# Substitutions in a minibinder against the chaperone NapD

The target was the chaperone NapD from Telmatospirillum.

Target sequence: MSPKGPTSVRIGKFVEEEHRRWRDEGANLCGVLVLADPDRAQGVGAALAAMPGIEVHRIEDDGRLIVTIEDTDEEWAGQILTRLPTVEGVLATSLVYHHCE

Starting binder sequence: SLFFSFPGGPVDESEIKKMIKLMGLEIIDREVEQDGNDYIFTYDAIDEDGNIIVFRVYAELDDDSDELIARQIIMTNKDKLLN

Predicted structure:
Amino acid sequence: MSPKGPTSVRIGKFVEEEHRRWRDEGANLCGVLVLADPDRAQGVGAALAAMPGIEVHRIEDDGRLIVTIEDTDEEWAGQILTRLPTVEGVLATSLVYHHCE
Amino acid sequence: SLFFSFPGGPVDESEIKKMIKLMGLEIIDREVEQDGNDYIFTYDAIDEDGNIIVFRVYAELDDDSDELIARQIIMTNKDKLLN
Repeated sequence: MSPKGPTSVRIGKFVEEEHRRWRDEGANLCGVLVLADPDRAQGVGAALAAMPGIEVHRIEDDGRLIVTIEDTDEEWAGQILTRLPTVEGVLATSLVYHHCE
Repeated sequence: SLFFSFPGGPVDESEIKKMIKLMGLEIIDREVEQDGNDYIFTYDAIDEDGNIIVFRVYAELDDDSDELIARQIIMTNKDKLLN
């Protein structure tokens, strides 16, 4: 499916709906892949877990971290997401891939 | 599908720009790279503290629908690209 056509969600509509849900409900939860220096990954995990709305689920030996971000009263998850690259030791932040069938 | 954040899907640049604005950032630079059906859109976006977040959107042109399909969005801090 290269998710195409109406059964897949356009990125713009997805983002608008998530932003609306934050404003109305505070209910968004997203998964994020964070790439960190492998020798700093545990410290990065601790720093991320200290941020409101973030939970660290896995830290891999190669520096990949699997985290979730949920809305807080103060910030939409999308806004929180933009702060991850500024965390010391974070090399890149990838929105979690979607493998559609 | 495995995760629940940004699924891949149809996209155009206006939608990407809107996303970045909704995240609270201001776009200050844009670049596009193309190799066949593969596209990389790069946006430099600045936050209120002066951090420049670089968005790289990896997309593939779908021959059947003639639409770009975003496969991955990667964010980095511009300072780290300079070091």

All structures here were computed, and every change in binding is a prediction made from the modelled interface, not a measurement.

## P10I+E15L+F55L

In the starting binder, the first reference, Pro10 lay against target Arg10 and made a backbone hydrogen bond with Ile11. Binder Glu15 formed a salt bridge with that arginine, while Phe55 grazed target Thr82.

Following these substitutions, the binder was predicted to bind less tightly. It shifted, and its Leu15 reached target Val15, but the backbone bond disappeared, along with the salt bridges from binder positions 12 and 15. Leucine cannot pair with a charge, which probably contributed.

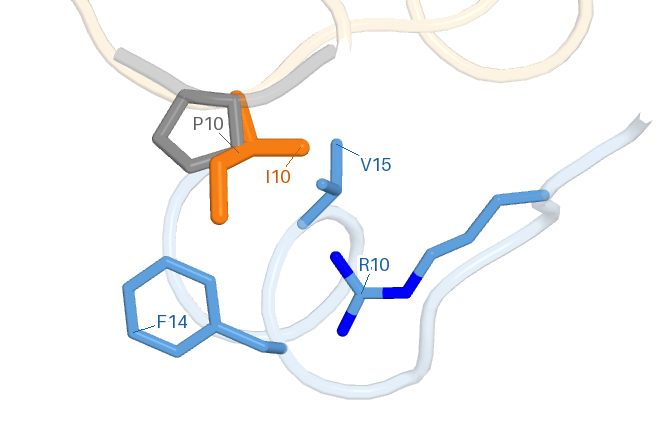
P10I near target Arg10, Phe14 and Val15, with the old binder laid onto the new pose (old side chain gray, new one orange, target residues blue). Here and below, any dashes link polar atoms that lie close in one sampled model; only those that persist from model to model count as bonds in the text.

## P7Q+D62S+T76W

Binder Pro7 rested on target Phe14 and Thr76 on target Ala92. Asp62 had no lasting contact.

Predicted engagement of the target was essentially unchanged, so the reference stayed. Gln7 only brushed target Tyr97, Trp76 still covered Ala92, and binder Phe3 picked up target His98. The extra bulk at position 76 seemed tolerated but found no new partner.

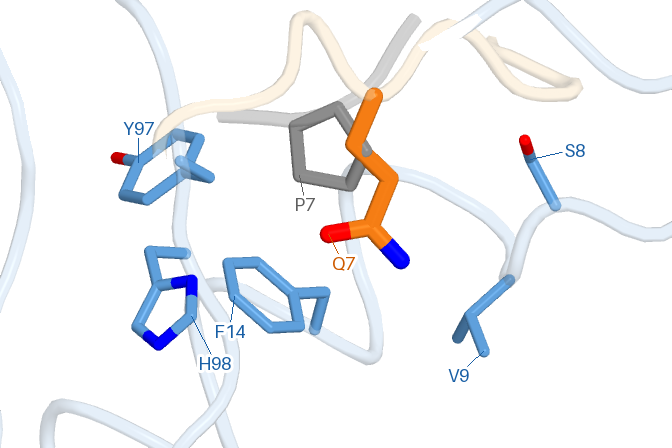
P7Q near target Phe14, Tyr97 and His98.

## F4L+P7A+I53D

Binder Phe4 skimmed target Phe14, Pro7 sat against it, and Ile53 covered target Pro85.

For this variant, the computed strength of binding fell sharply, and no reliable complex emerged. Placing a charged aspartate against a nonpolar proline ring was a plausible cause, though the loop changes could also have mattered.

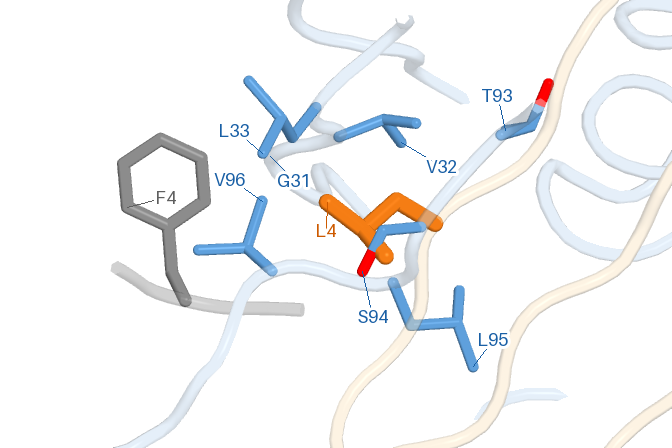
F4L near target Ser94, Leu95 and Val96, with the variant laid onto the earlier pose.

## F55R+A70G+R71Y

Binder Phe55 and Ala70 made glancing contact with target Thr82 and Ile11, respectively. Arg71 had no consistent partner.

Against the reference, this design was predicted to lose badly, and it could not be placed with confidence. Such light contacts explained little. Arginine and glycine may instead have destabilized the binder's own strands.

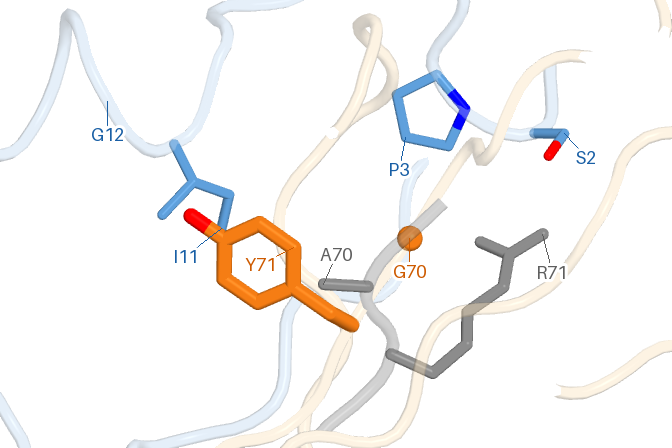
R71Y and A70G near target Ile11 and Gly12, with the variant laid onto the earlier pose.

## P7L+M75L+D79K

Binder Pro7 touched target Phe14. Met75, in the fourth strand, leaned on target Leu81 and hydrogen-bonded to Thr93 through the backbone. Asp79 had no stable contact.

The variant was predicted to bind better and became the reference. Leu75 kept methionine's contacts and added target Thr82 and Pro85, suggesting that its branched tip fitted this helix face well. Leu7 touched only lightly and Lys79 found no partner. Binder Gly9 gained a backbone bond to target Thr7, while binder Lys80 lost hydrogen bonds and Ile73 lost its packing on target Leu95. Leu75 was the likeliest contributor, but was never tested alone.

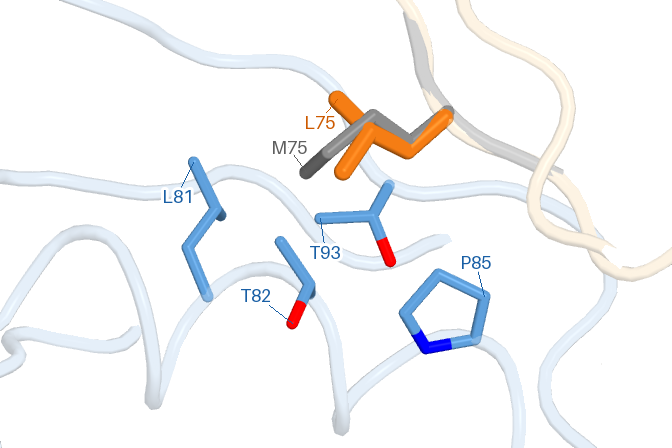
M75L among target Leu81, Thr82, Pro85 and Thr93.

## S1F+F4V+A70W

Binder Ser1 brushed target Cys100 and Glu101, Phe4 brushed Tyr97, and Ala70 brushed Ile11.

With these substitutions, the binder was expected to hold far less tightly, and they were dropped. None of the new residues made a lasting contact. The binder moved, its Phe6 left target Ile11, and its Pro10 left target Arg10. Tryptophan may have been too large for the alanine's place.

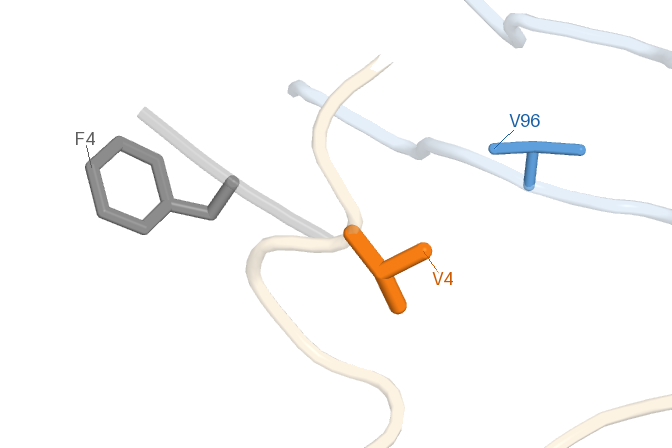
F4V near target Val96, with the old binder laid onto the new pose.

## F3Y+M19Q+A70P

Binder Phe3 grazed target Cys100, Met19 in the helix packed against target Val15, and Ala70 skimmed target Ile11.

Modelled engagement waned, and the reference stood. In a shifted pose, Gln19 met target Trp22, while binder Phe6 lost target Ile11 and Phe14. A polar amide probably suited the valine less well than methionine, and proline, lacking a backbone NH, could have disturbed the binder's strand.

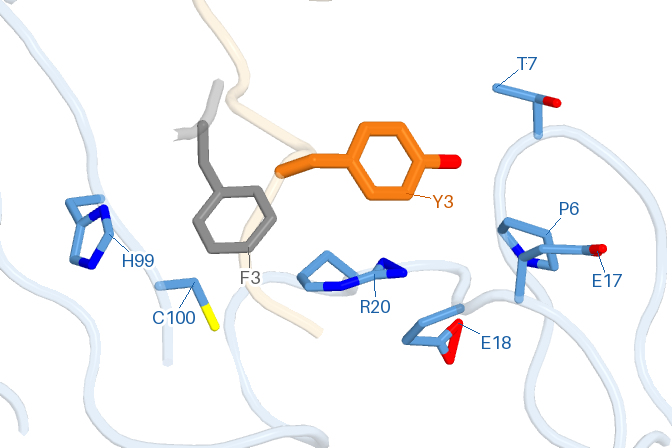
F3Y near target His99 and Cys100.

## K18E+D47N+I73L

Binder Lys18 formed a salt bridge with target Glu16, and Ile73 made a backbone hydrogen bond with target Leu95. Asp47 had no regular partner.

The predicted strength of binding grew, and this design became the reference. Leu73 kept the backbone bond and also packed against Leu95, perhaps because leucine branches farther from the backbone than isoleucine. Binder Phe55 settled onto target Thr82, though Gly9 lost its bond to target Thr7. Neither Glu18 nor Asn47 held a contact, so the salt bridge appeared dispensable in this combination.

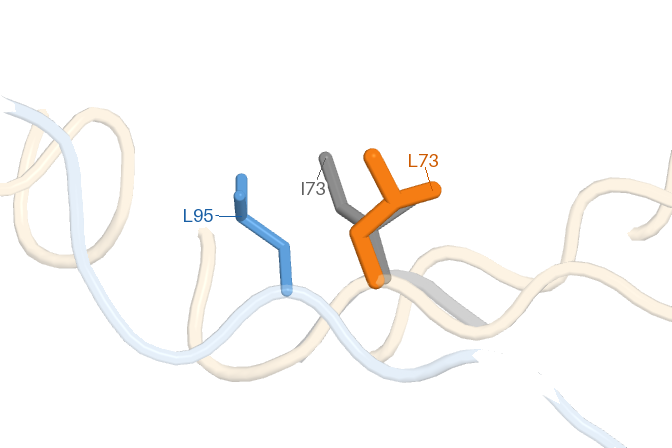
I73L beside target Leu95.

## F3H+L7V+M23R

Binder Phe3 now lay on target Tyr97, Leu7 grazed target Leu95 and Val96, and Met23 nestled against target Trp76, Gly78 and Thr82.

Compared with the reference, this variant likely lost by a wide margin in predicted binding and was set aside. His3 moved to target His99, Val7 lost touch, and binder Pro10 left target Arg10. Arg23 kept methionine's partners and added target Trp22, but may have paid for bringing a charge into a largely nonpolar patch.

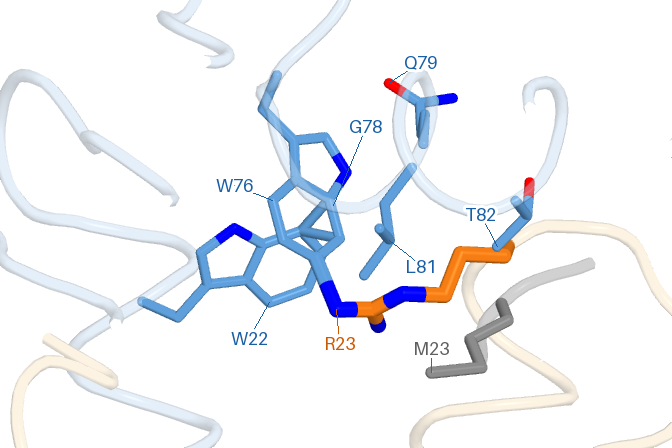
M23R among target Trp22, Trp76, Gly78 and Thr82.

## F3H+F6Y+L22I

Binder Phe3 touched target Tyr97, and Phe6 sat in a hydrophobic cluster of target Ile11, Phe14, Val15 and Leu95. Binder Leu22 lay against target His19 and Trp76.

The variant bound worse in the prediction and was not kept. His3 hydrogen-bonded to target His99, and Ile22 added target Val15 and Glu16. However, Tyr6 left the cluster for Tyr97, and binder Leu75 lost target Pro85. The cluster probably accommodated a hydroxyl poorly.

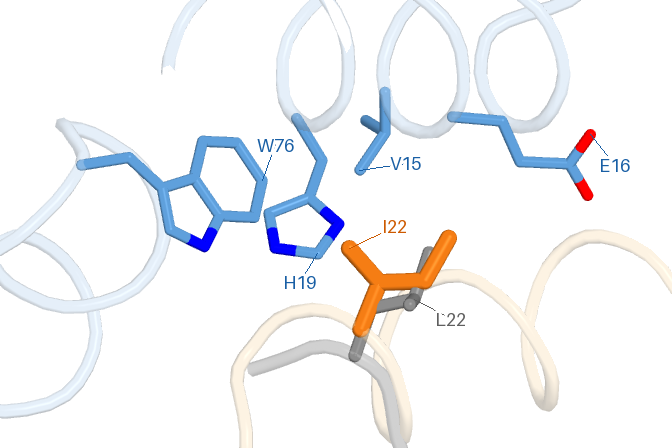
L22I among target Val15, Glu16, His19 and Trp76.

## F6Y+M19N+I53P

Binder Phe6 occupied that same cluster, Met19 touched target Val15, and Ile53 covered target Pro85.

After these substitutions, predicted binding was far weaker, with no dependable pose. Added polarity at two nonpolar contacts and a proline within a strand were all plausible liabilities, and they could not be separated.

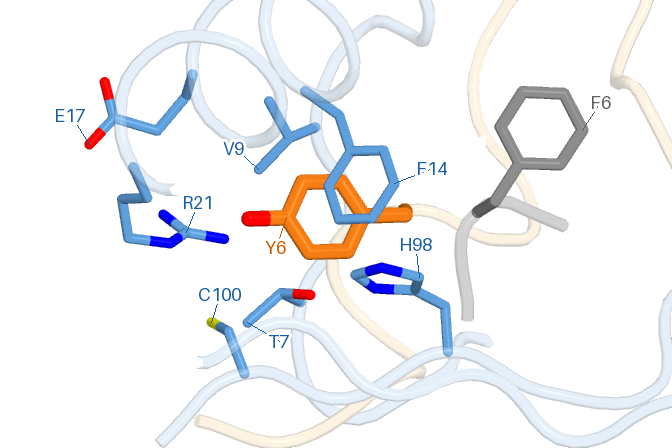
F6Y near target Val9, Phe14 and His98, with the variant laid onto the earlier pose.

## L22E+E60L+L73Y

Binder Leu22 rested on target His19 and Trp76, and Leu73 paired with target Leu95. Glu60 had no persistent contact.

Computed engagement declined, leaving the reference in place. Tyr73 preserved leucine's interactions, but Glu22 traded its packing for a backbone hydrogen bond with Trp76. As the pose moved, binder Phe55 and Leu75 lost target Thr82 and Pro85, respectively. A carboxylate was probably a poor cover for the aromatic rings.

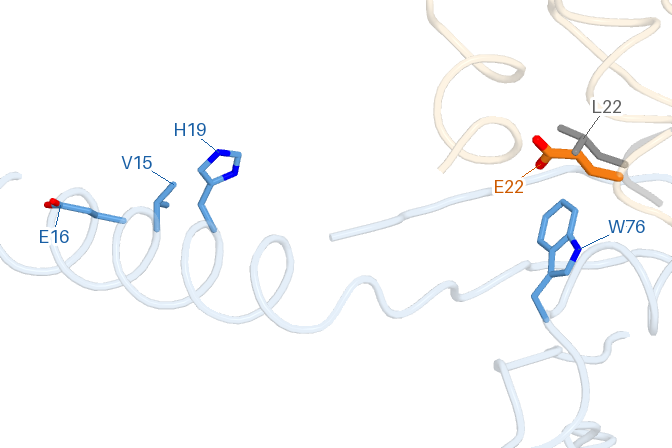
L22E near target His19 and Trp76.

## F4N+L25T+L75N

Binder Phe4 shared a backbone hydrogen bond with target His98, Leu25 touched target Thr82, and Leu75 spanned target Leu81, Thr82 and Pro85.

The modelled strength of binding shrank greatly, and the design was discarded. The binder shifted, with Asn4 reaching target Arg21 and Cys100, and Thr25 losing contact. Asn75 kept only the backbone bond to target Thr93. Asparagine resembles leucine in shape, so the lost packing suggested that this site needed nonpolar character too.

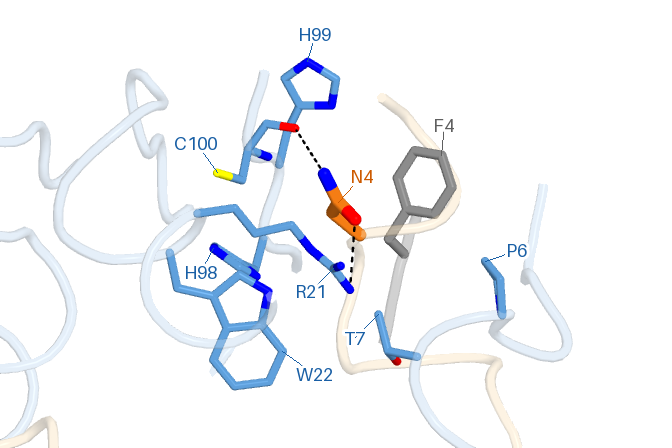
F4N near target Arg21, His98 and Cys100.

## L25F+F55W+L75Y

Binder Leu25, Phe55 and Leu75 all converged on target Thr82, with Leu75 also reaching Leu81 and Pro85.

Against the reference, this design was a heavy predicted loss and gave no trustworthy complex. Enlarging three side chains around one threonine probably overcrowded the site.

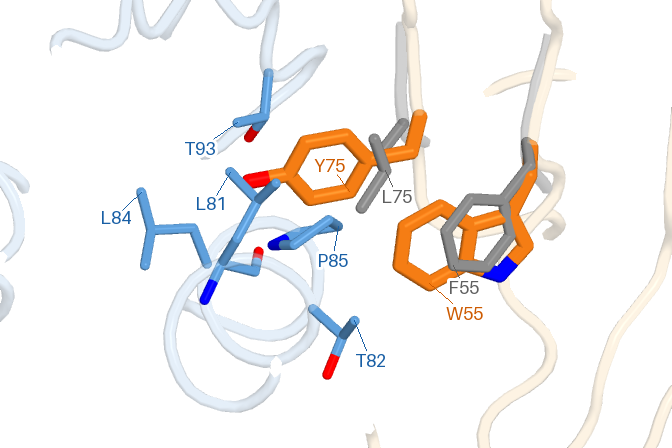
L75Y and F55W near target Leu81, Thr82 and Pro85, with the variant laid onto the earlier pose.

## V11Y+D62Y+R71E

Binder Val11 packed against target Ile11, whereas Asp62 and Arg71 had no regular target partners.

The variant was predicted to bind worse and was not carried forward. The pose changed, and none of the new residues held a contact, although binder Leu7 gained target Leu95. Tyrosine may have been too long to replace the compact valine.

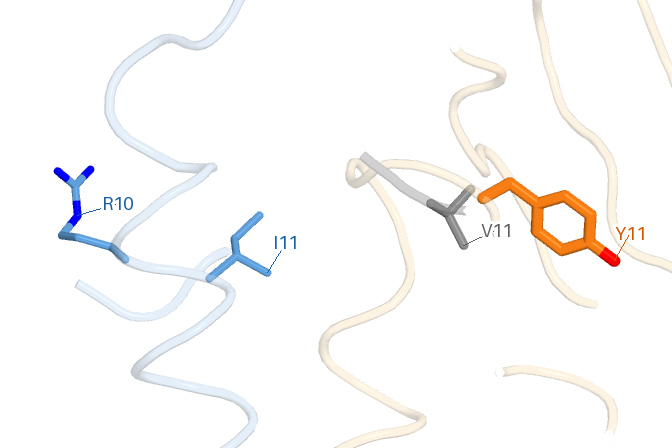
V11Y near target Arg10 and Ile11.

## F3M+E15K+L75I

Binder Phe3 lay on target Tyr97, Glu15 paired with target Arg10 and touched Gly12, and Leu75 covered target Leu81, Thr82 and Pro85.

Following these substitutions, the binder was expected to bind less tightly, so the reference remained. In the altered pose, Met3 and Lys15 lost contact, while Ile75 kept Leu81 and Pro85 but missed Thr82. Lysine would be repelled by Arg10 and, like the earlier leucine at position 15, could not supply the salt bridge.

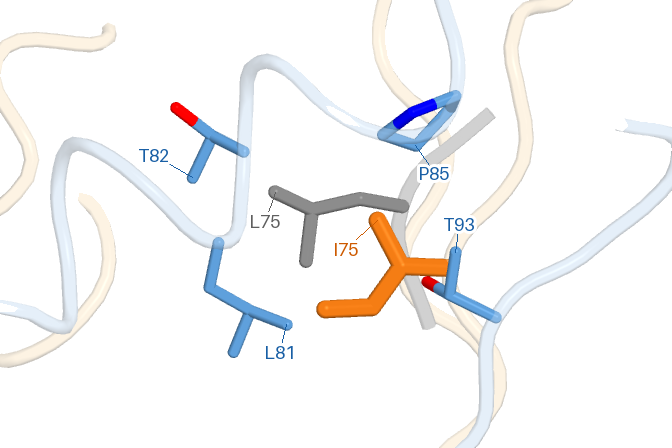
L75I among target Leu81, Thr82, Pro85 and Thr93.

## L7Y+M23N+E67M

Binder Leu7 skimmed target Leu95 and Val96, Met23 met target Trp76, Gly78 and Thr82, and Glu67 formed a salt bridge with target Arg10.

Predicted engagement dropped steeply, and the substitutions were not kept. The binder shifted, Tyr7 found no partner, Asn23 lost Gly78, and Met67 touched target Thr7 in place of Arg10. Losing a charge partner for the arginine probably hurt, and Asn23, like Arg23 earlier, made a largely nonpolar contact more polar.

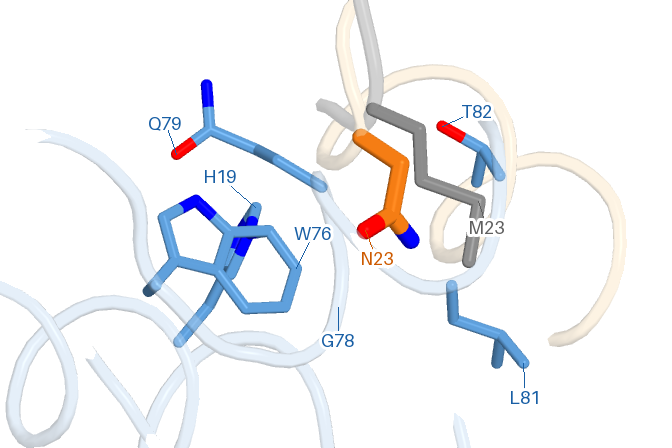
M23N near target Trp76, Gly78 and Thr82.

## F3Y+M19W+D64W

Binder Phe3 rested on target Tyr97 and Met19 on target Val15. Asp64, in a loop, had no lasting contact.

For this variant, computed binding strength fell drastically, and no credible pose was found. With no new contacts to inspect, the cause remained uncertain, although a rigid tryptophan may not have fitted where flexible methionine had.

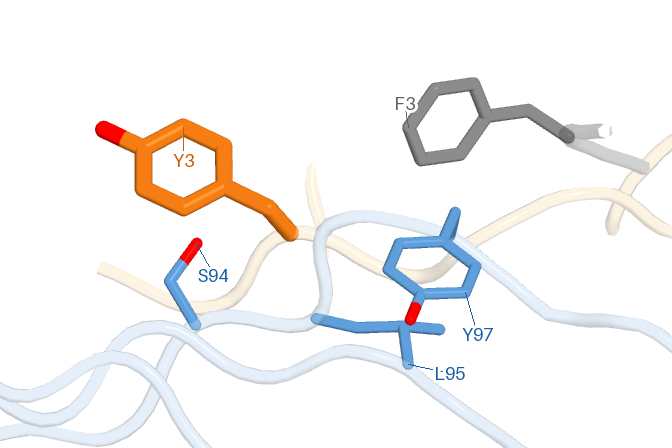
F3Y near target Ser94, Leu95 and Tyr97, with the variant laid onto the earlier pose.

## What the predictions favored against NapD

The best design combined P7L+M75L+D79K with K18E+D47N+I73L. It had a confidently modelled interface and was predicted to bind far better than the starting binder.

Final binder sequence: SLFFSFLGGPVDESEIKEMIKLMGLEIIDREVEQDGNDYIFTYDAINEDGNIIVFRVYAELDDDSDELIARQLILTNKKKLLN

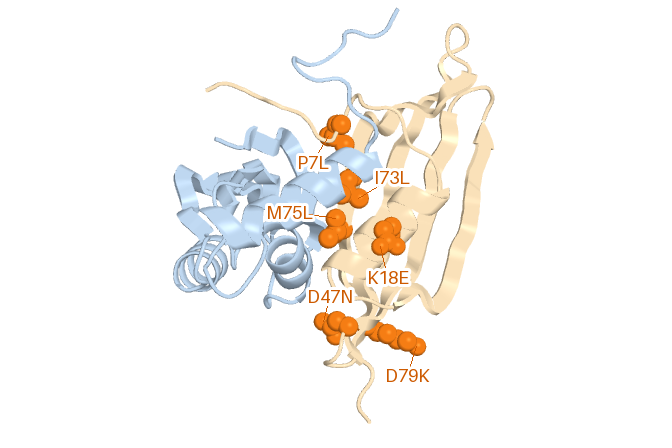
The whole final complex, with the target pale blue, the binder pale orange and the side chains that differ from the start as orange spheres.

Because substitutions always came in groups, the preferences at single positions are inferences. The predictions favored a binder strand paired through its backbone with target Thr93 and Leu95, carrying leucines at binder positions 73 and 75. Around target Thr82 and Pro85, they favored the snug nonpolar set of binder Leu25, Ile53, Phe55 and Leu75. Designs with polar or larger residues there fared much worse.

The target's hydrophobic cluster of Ile11, Phe14, Val15 and Leu95 was best served by binder Phe6, with compact Val11 and flexible Met19 alongside. Binder Leu22 and Met23 suited the surface around target Trp76, and Phe3 lay on target Tyr97.

Charge appeared most useful at target Arg10, which paired with binder Asp12, Glu15 and Glu67 and rested against Pro10. The salt bridge to target Glu16 could be given up. Overall, the predictions favored keeping those acids and refining the nonpolar fit, while avoiding charges or hydroxyls in hydrophobic patches, bulky rings in tight spaces, and proline or glycine within the binder's strands.